# Recognizing a mixed apolar and charged surface on an archaeal kinase

Apolar side chains gain from being buried, whereas charged ones pay for losing water unless they meet a suitable partner. This site on the GTP-dependent dephospho-CoA kinase of a Candidatus Bathyarchaeota archaeon presents both kinds side by side, and a 94-residue minibinder must accommodate them together.

Target sequence: MIEILILTPELRRKLKEPLGILIEGSFEETSREISRMMRRKRPVKLIAVGDQVSKNMLEHGIPLDVSIIDQKIMRKVTSPVNFKAENIFRTRNPAGTITDESWKTVERAINSHGKSKVIVDGEEDLLTLVAVLSAPNGSIVIYGQPKRGVVIIEVNEKVKQRFQEIIKEMKRWKTGSSVLEAH

Starting design: MNLIELLRELNAELGRELPDPARGRELVRQMAEGLNEGKPDPDEVDELLLQAFASVRRIARDAADEGAPTAPAFDALQQDVIDFMRAWQAKEAQ

A model of the two together, with the target as the first chain:
């Protein structure tokens, strides 16, 4: 029996608001601000969710510990993101879901030694919730806010409790299907 | 049409360049009407349902991001699919 978390239209609308501190600006402006923040805060782990934000961090010399991407943006006129990671994980995460396999995959990636890359077949944006819940306190999770900038989430127990409540608002669907197994 | 055929037709509609949410909702209504009929393979139903949910989720998100007038209709279709998934899960638990 496999449990899948499903995003409802109601919760999707609520999650349009930034889940952390929004840094507005161009990629250059936000990357400079993040660079200053990383030097000052020295997070336990730096985790990026999304192809563009991962690319921006790497291009500005900001060291990532984990990158969670779907690689679909690479079809456009952008240079390939070459995040050299010791660990490469692959999982399937259908749009609007968090699968049990994707949850465990993100947990393993964050808890592995060295740098990790998670390649998602489907959508990776909801895995931001899993990344925050899985990361050690003192970590930072970064994701892009389309057309506005970058959102920064400083991981602590209060933030984890808030994100657990978001997870509780998702609908649960149980299945025996093997369609969600990683390849 | 049996449930598997209806689900395949729903996924075919959602795969069109211009999916029609009203047709999608009619297909889900027919799925609900036939819920207790036949003995479909539950693993195949689950797979096709998840495919349909993911498809309508992407379409609804894109319509909302573009400000398209169809966005509310796709939100309604998404909710219909979720409601069917819950009814199907309840039936399978019996």
């Amino acid at each position: 029996m496999i449990e899948i978390l499903i995003l409802t239209p109601e919760l999707r609308r609520k999650l349009k608001e930034p889940l952390g501190i929004l840094i507005e600006g161009s990629f250059e402006e936000t990357s400079r601000e993040i660079s200053r923040m990383m030097r000052r805060k020295r997070p336990v782990k730096l985790i990026a969710v999304g192809d563009q934000v991962s690319k921006n961090m790497l291009e500005h010399g900001i060291p990532l510990d984990v990158s969670i991407i779907d690689q679909k943006i690479m079809r456009k006129v952008t240079s390939p993101v070459n995040f050299k990671a010791e660990n490469i994980f692959r999982t399937r995460n259908p749009a609007g879901t968090i699968t049990d396999e994707s949850w465990k995959t993100v947990e393993r990636a964050i808890n592995s030694h060295g740098k990790s890359k998670v390649i998602v077949d489907g959508e990776e944006d909801l895995l931001t919730l899993v990344a925050v819940l899985s990361a050690p306190n003192g970590s930072i999770v970064i994701y892009g806010q389309p057309k506005r900038g970058v959102v920064i989430i400083e991981v602590n127990e209060k933030v984890k409790q808030r994100f657990q409540e978001i997870i509780k608002e998702m609908k649960r669907w149980k299945t025996g299907s093997s369609v969600l197994e990683a390849h | 049409m049996n449930l598997i055929e209806l689900l395949r037709e729903l996924n075919a509609e959602l795969g069109r360049e211009l999916p029609d949410p009203a047709r999608g909702r009619e297909l889900v209504r027919q799925m609900a009407e036939g819920l207790n009929e036949g003995k479909p393979d539950p693993d195949e139903v689950d797979e096709l349902l998840l495919q349909a949910f993911a498809s309508v989720r992407r379409i609804a998100r894109d319509a909302a991001d573009e400000g398209a007038p169809t966005a509310p209709a796709f939100d309604a279709l998404q909710q219909d699919v979720i409601d069917f998934m819950r009814a199907w899960q309840a039936k399978e638990a019996q």

Binder helices 3 and 4 cover an apolar surface that includes target Ile4, Ile6, Pro94 and Trp173. They also meet the target's basic Arg12, Arg13 and Lys171 and its acidic Glu123 and Asp125. Each mutant is compared with the working design, meaning the best sequence so far. Every gain, loss and neutral effect, like every structure, is computed rather than measured.

## 1. p.Asp75Lys

The predicted verdict on p.Asp75Lys is strongly detrimental. Binder Asp75, on helix 4, forms salt bridges with target Arg12 and Arg13, whereas the mutant cannot be placed reliably on the target. Lysine presumably turns attraction into repulsion.

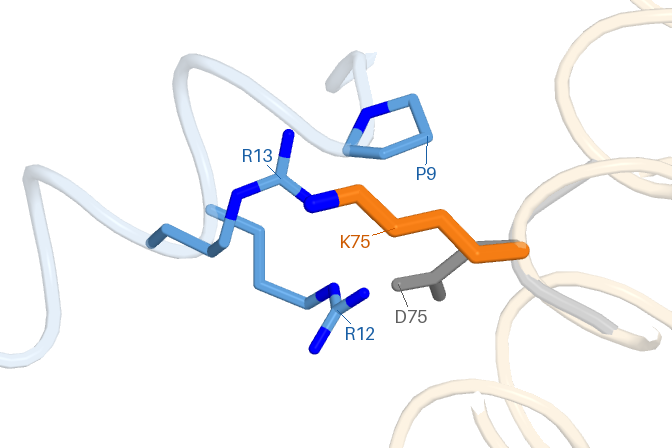
The p.Asp75Lys mutant overlaid on the working design's pose, with the old side chain gray, the new one orange and target Pro9, Arg12 and Arg13 blue. Dashes in these pictures mark polar contacts in a single prediction; the text counts only contacts that most of the models share.

## 2. p.Asp75His

In predicted binding, the p.Asp75His mutant is severely impaired. No dependable complex emerges. Histidine is mostly uncharged at neutral pH, which suggests that losing the salt bridges to target Arg12 and Arg13 is costly even without charge reversal.

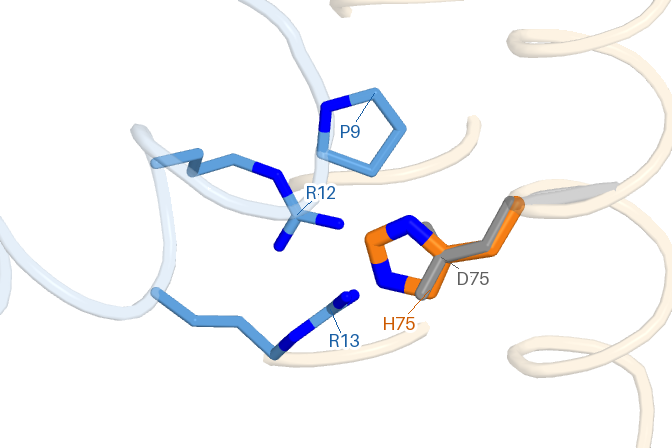
The p.Asp75His mutant overlaid on the working design's pose, beside target Pro9, Arg12 and Arg13.

## 3. p.Ile82Leu

The p.Ile82Leu mutant is expected to bind less strongly. Binder Ile82, on helix 4, rests against target Ile6 and Thr8; with leucine, the binding geometry becomes uncertain. The two side chains are isomers, so the fit probably depends on where the chain branches.

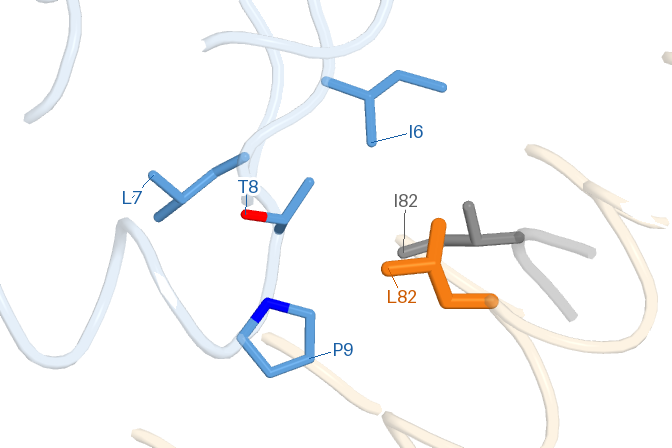
The p.Ile82Leu substitution beside target Ile6, Leu7, Thr8 and Pro9.

## 4. p.Gln89Trp

When p.Gln89Trp enters the working design, modelled binding is greatly weakened. Binder Gln89, on helix 4, lies against target Trp173 and Lys174 and hydrogen-bonds to the Lys174 backbone. The mutant has no trustworthy placement, perhaps because the bulky double ring of tryptophan is hard to accommodate against this strand.

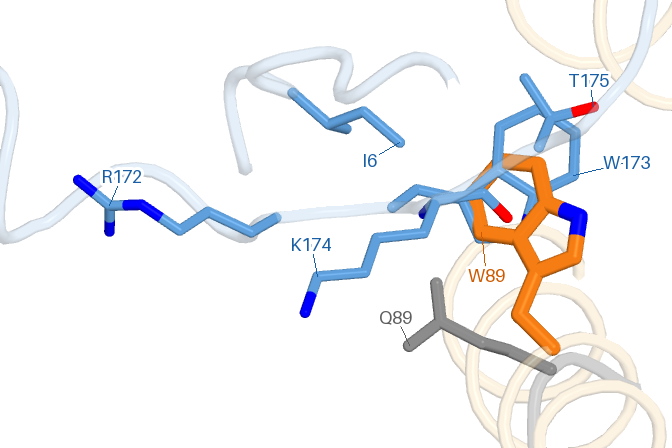
The p.Gln89Trp mutant overlaid on the working design's pose, near target Trp173 and Lys174.

## 5. p.Leu50Met

The computed effect of p.Leu50Met is strongly detrimental. Binder Leu50, on helix 3, nestles among target Ile4, Pro94, Trp173 and Leu180, while the mutant yields no convincing complex. Methionine is also apolar, but its flexible, unbranched chain may fill this space less well.

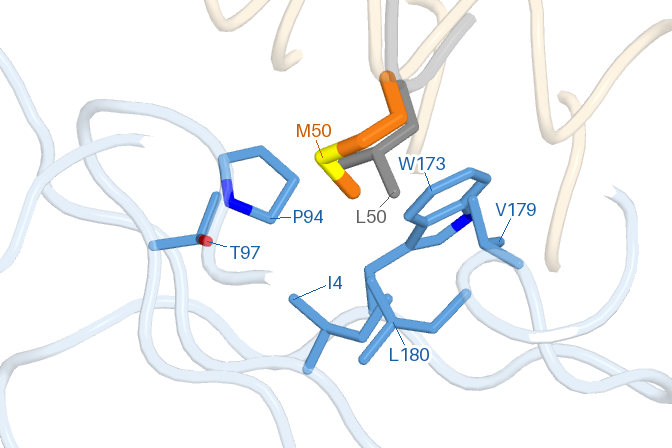
The p.Leu50Met substitution among target Ile4, Pro94, Trp173 and Leu180.

## 6. p.Asp46Arg

As modelled, binding by the p.Asp46Arg mutant is badly impaired. Binder Asp46, on helix 3, contacts target Trp173 and Thr175 and hydrogen-bonds to the latter. With arginine the binder's position is unresolved, and a long, positive side chain plausibly suits this close polar contact poorly.

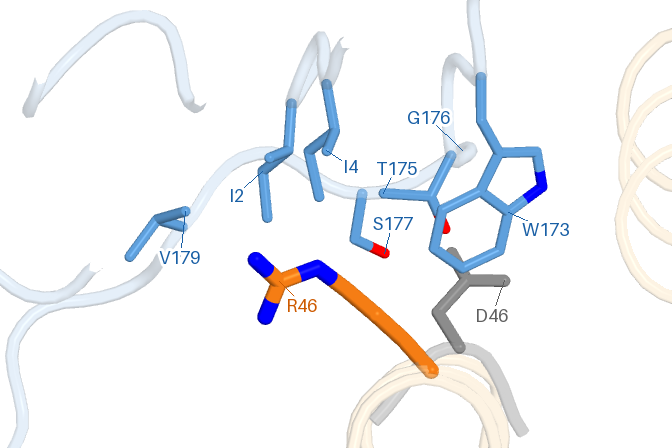
The p.Asp46Arg substitution near target Trp173, Thr175 and Gly176.

## 7. p.Ala54Ile

The p.Ala54Ile mutant is predicted to bind less strongly. The methyl group of binder Ala54, on helix 3, meets target Pro94 and Ala95. Isoleucine gives no reliable bound arrangement, possibly because its bulk holds the helix away from this loop. The starting sequence remains the working design.

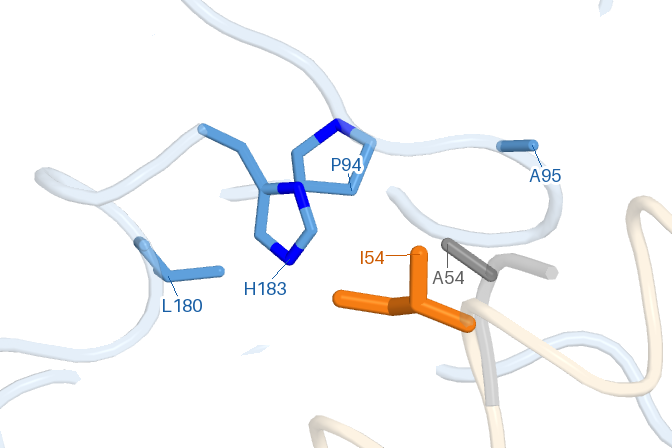
The p.Ala54Ile substitution facing target Pro94 and Ala95.

## 8. p.Glu47Arg

When p.Glu47Arg is introduced, predicted binding is greatly improved. Binder Glu47, on helix 3, leans on target Val179, which arginine only grazes. Elsewhere, binder Asp75 gains contact with target Pro9, and binder Gln78 gains a hydrogen bond to the backbone of target Leu7. The local contacts do not explain the gain, although the distant ones suggest a better seating of helix 4. The substitution is carried forward.

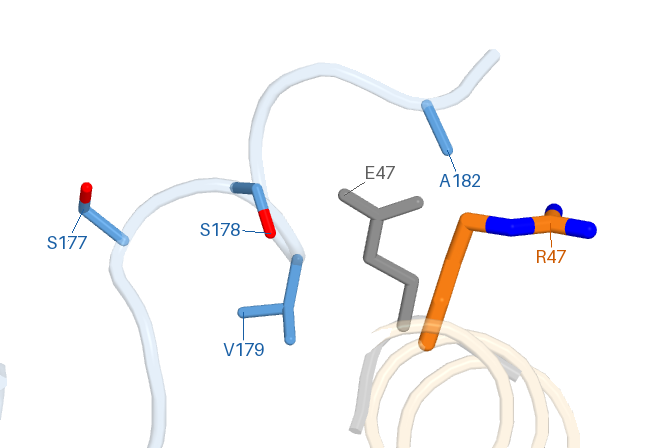
The p.Glu47Arg substitution beside target Ser178, Val179 and Ala182.

## 9. p.Asp75Leu

For p.Asp75Leu, the computed verdict is strongly detrimental. The salt bridges to target Arg12 and Arg13 disappear, and leucine merely brushes target Pro9 and Arg12. Added packing of binder Met85 on target Ile6 does not compensate. Basic, largely neutral and apolar replacements all fare poorly, which points to a need for the negative charge.

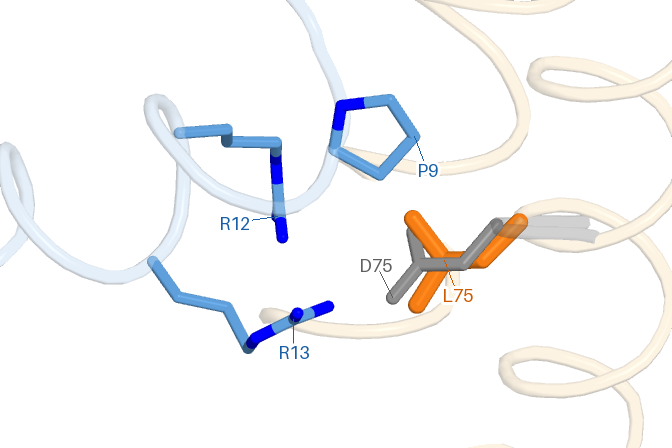
The p.Asp75Leu substitution facing target Pro9, Arg12 and Arg13.

## 10. p.Arg86Met

In predicted binding, the p.Arg86Met mutant is greatly improved. Binder Arg86, on helix 4, holds a positive charge close to target Lys171, whereas methionine packs against both Lys171 and target Trp173. The likely benefit is twofold: a repulsion is removed, and an apolar chain finds partners in the lysine's hydrocarbon stem and the tryptophan ring. Met86 joins Arg47 in the working design.

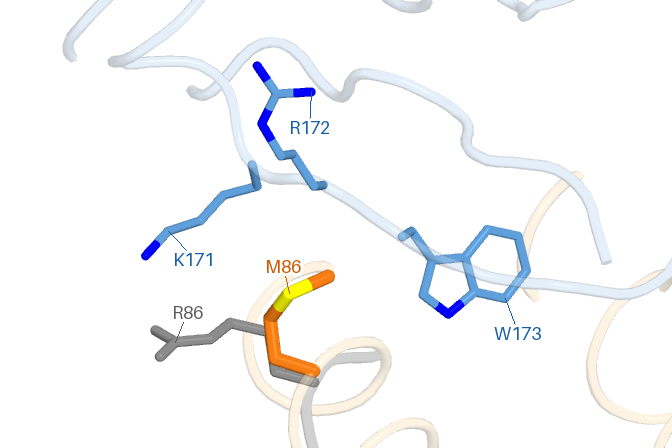
The p.Arg86Met substitution beside target Lys171, Arg172 and Trp173.

## 11. p.Asp43Asn

The p.Asp43Asn mutant is expected to bind about as strongly as the working design. At this position on helix 3, acid and amide alike scarcely reach target Ser178, so the charge appears to matter little. Asp43 stays.

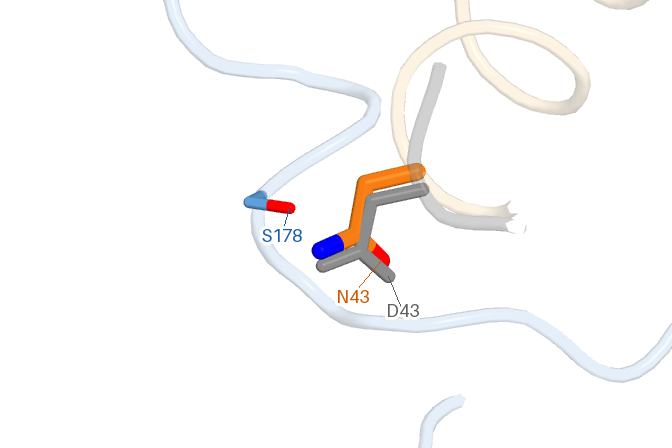
The p.Asp43Asn substitution near target Ser178.

## 12. p.Ala64Ser

With p.Ala64Ser in place, modelled binding is essentially unchanged. Binder Ala64, on helix 3, makes only glancing contact with target Lys16. Serine hydrogen-bonds to target Arg12 and Lys16, while binder Asp46 loses its packing on target Thr175. The new bonds may do little more than replace bonds to water, and serine is not adopted.

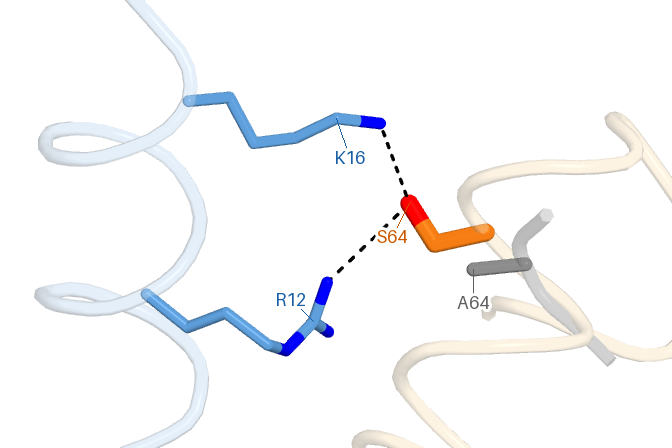
The p.Ala64Ser substitution beside target Arg12 and Lys16.

## 13. p.Asp46Ser

The predicted effect of p.Asp46Ser is inconsequential. Serine keeps the contact with target Trp173 and the hydrogen bond to target Thr175, although it no longer packs against the threonine. A negative charge therefore seems dispensable here. The working design retains aspartate.

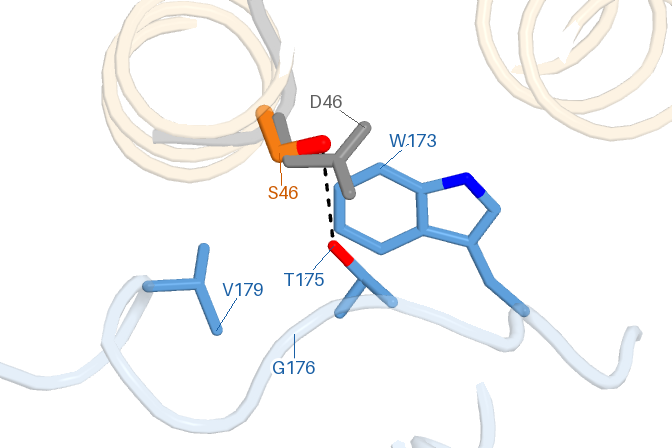
The p.Asp46Ser substitution beside target Trp173 and Thr175.

## 14. p.Asp46Glu

In computed binding, the p.Asp46Glu mutant is about unchanged. Glutamate preserves the aspartate's contacts and adds a hydrogen bond to the backbone of target Gly176, with no evident reward, so it is not kept. Tolerance of serine and glutamate suggests that arginine suffers from its positive charge or greater size, though that mutant derives from the starting design.

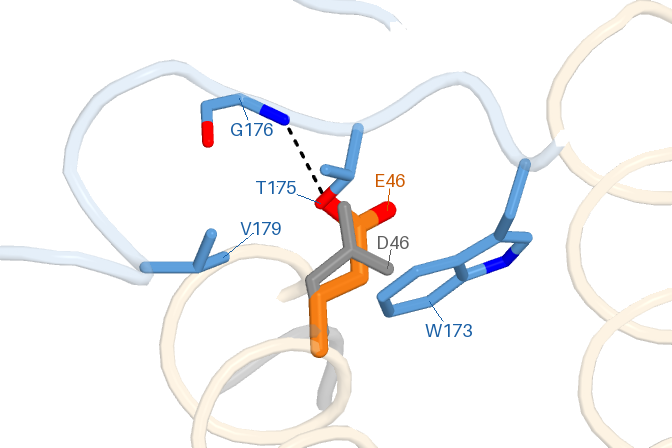
The p.Asp46Glu substitution beside target Trp173, Thr175 and Gly176.

## 15. p.Phe53Leu

The p.Phe53Leu mutant is predicted to bind about as strongly as the working design. Binder Phe53, on helix 3, spans target Ile6, Gly96 and Thr97, of which leucine retains only Ile6. Binder Leu50 gains packing on target Ile4, while binder Leu49 loses it on target Trp173. Apolar cover for Ile6 may be the main requirement. Phe53 is retained.

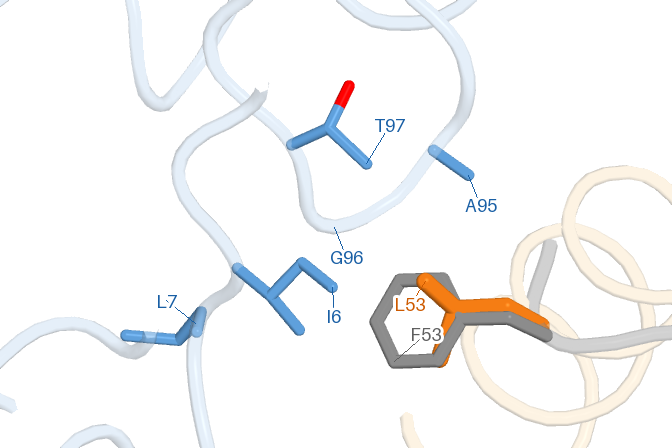
The p.Phe53Leu substitution facing target Ile6, Gly96 and Thr97.

## 16. p.Arg57Ala

When p.Arg57Ala enters the working design, predicted binding is improved. Binder Arg57, on helix 3, lies against target Ala95 and Gly96 and forms salt bridges with target Glu123 and Asp125, but it also sits near the positive target Arg12. Alanine gives up the bridges and only skims Ala95 and Gly96.

Elsewhere, binder Leu50 and Arg61 gain packing on target Ile4 and Arg12, respectively, while binder Asp46 and Gln79 lose it on target Thr175 and Pro9. Repulsion and the cost of dehydrating arginine may together outweigh its salt bridges. The substitution is carried forward.

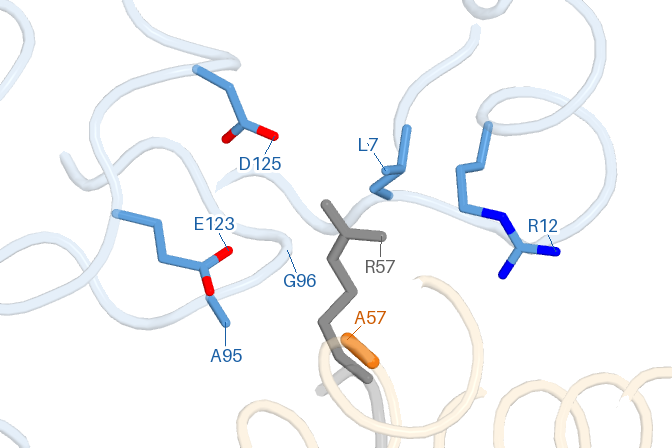
The p.Arg57Ala substitution among target Arg12, Ala95, Gly96, Glu123 and Asp125.

## 17. p.Gln89Tyr

The modelled effect of p.Gln89Tyr is inconsequential. Tyrosine still lies against target Trp173 and Lys174 but lacks the hydrogen bond to the Lys174 backbone, so that bond appears dispensable. The contrast with tryptophan may reflect ring size, or the more favorable background in which tyrosine is placed. Gln89 stays.

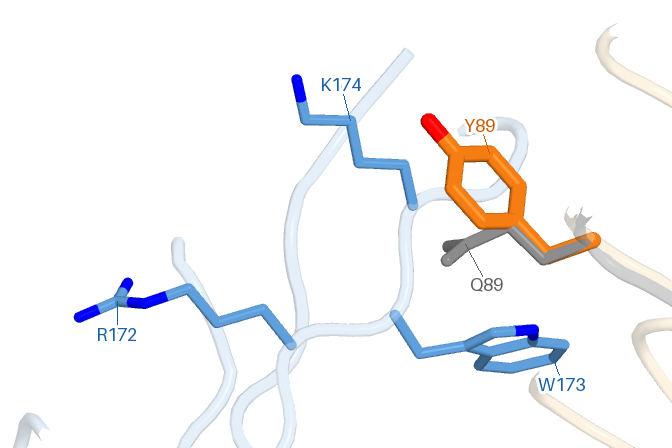
The p.Gln89Tyr substitution beside target Arg172, Trp173 and Lys174.

## The resulting design

The best design of the series is p.Glu47Arg + p.Arg57Ala + p.Arg86Met. Its interface is modelled with confidence, and its predicted binding is far better than that of the starting design.

Final sequence: MNLIELLRELNAELGRELPDPARGRELVRQMAEGLNEGKPDPDEVDRLLLQAFASVARIARDAADEGAPTAPAFDALQQDVIDFMMAWQAKEAQ

In this complex, binder Arg47 rests on target His183. Binder Arg61 forms a salt bridge with target Glu123, and binder Asp65 forms one with target Lys16. Binder Gln78 hydrogen-bonds to target Arg12 and to the backbone of target Leu7.

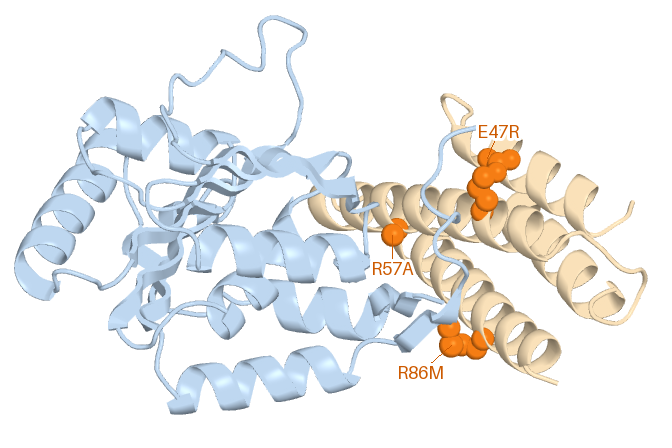
The final complex, with the target pale blue, the binder pale orange and the side chains that differ from the start as orange spheres.

## What this target wants from a binder

The predictions favor a closely fitted apolar core: binder Leu50 against target Ile4 and Pro94, a small Ala54 against target Pro94 and Ala95, and a β-branched Ile82 against target Ile6 and Thr8. Even the conservative replacements tried at binder positions 50 and 82 are disfavored, whereas position 53 accepts phenylalanine or leucine. Binder Leu49, Met85 and Met86 supply apolar cover for target Trp173.

Around this core, the predictions favor aspartate at binder position 75, facing target Arg12 and Arg13. They prefer methionine at 86 and alanine at 57 to arginines that approach target Lys171 and Arg12. Arginine is preferred to glutamate at 47, for reasons the contacts leave open. Position 46 accepts a small or acidic hydrogen-bonding partner for target Thr175, and position 89 accepts glutamine or tyrosine.

On this computed evidence, the features to avoid are positive charge beside the target's basic residues, added bulk at binder position 54, arginine at 46 and tryptophan at 89. Extra hydrogen bonds at the rim bring no predicted gain in themselves, and even a salt bridge has to be weighed against the other charges around it.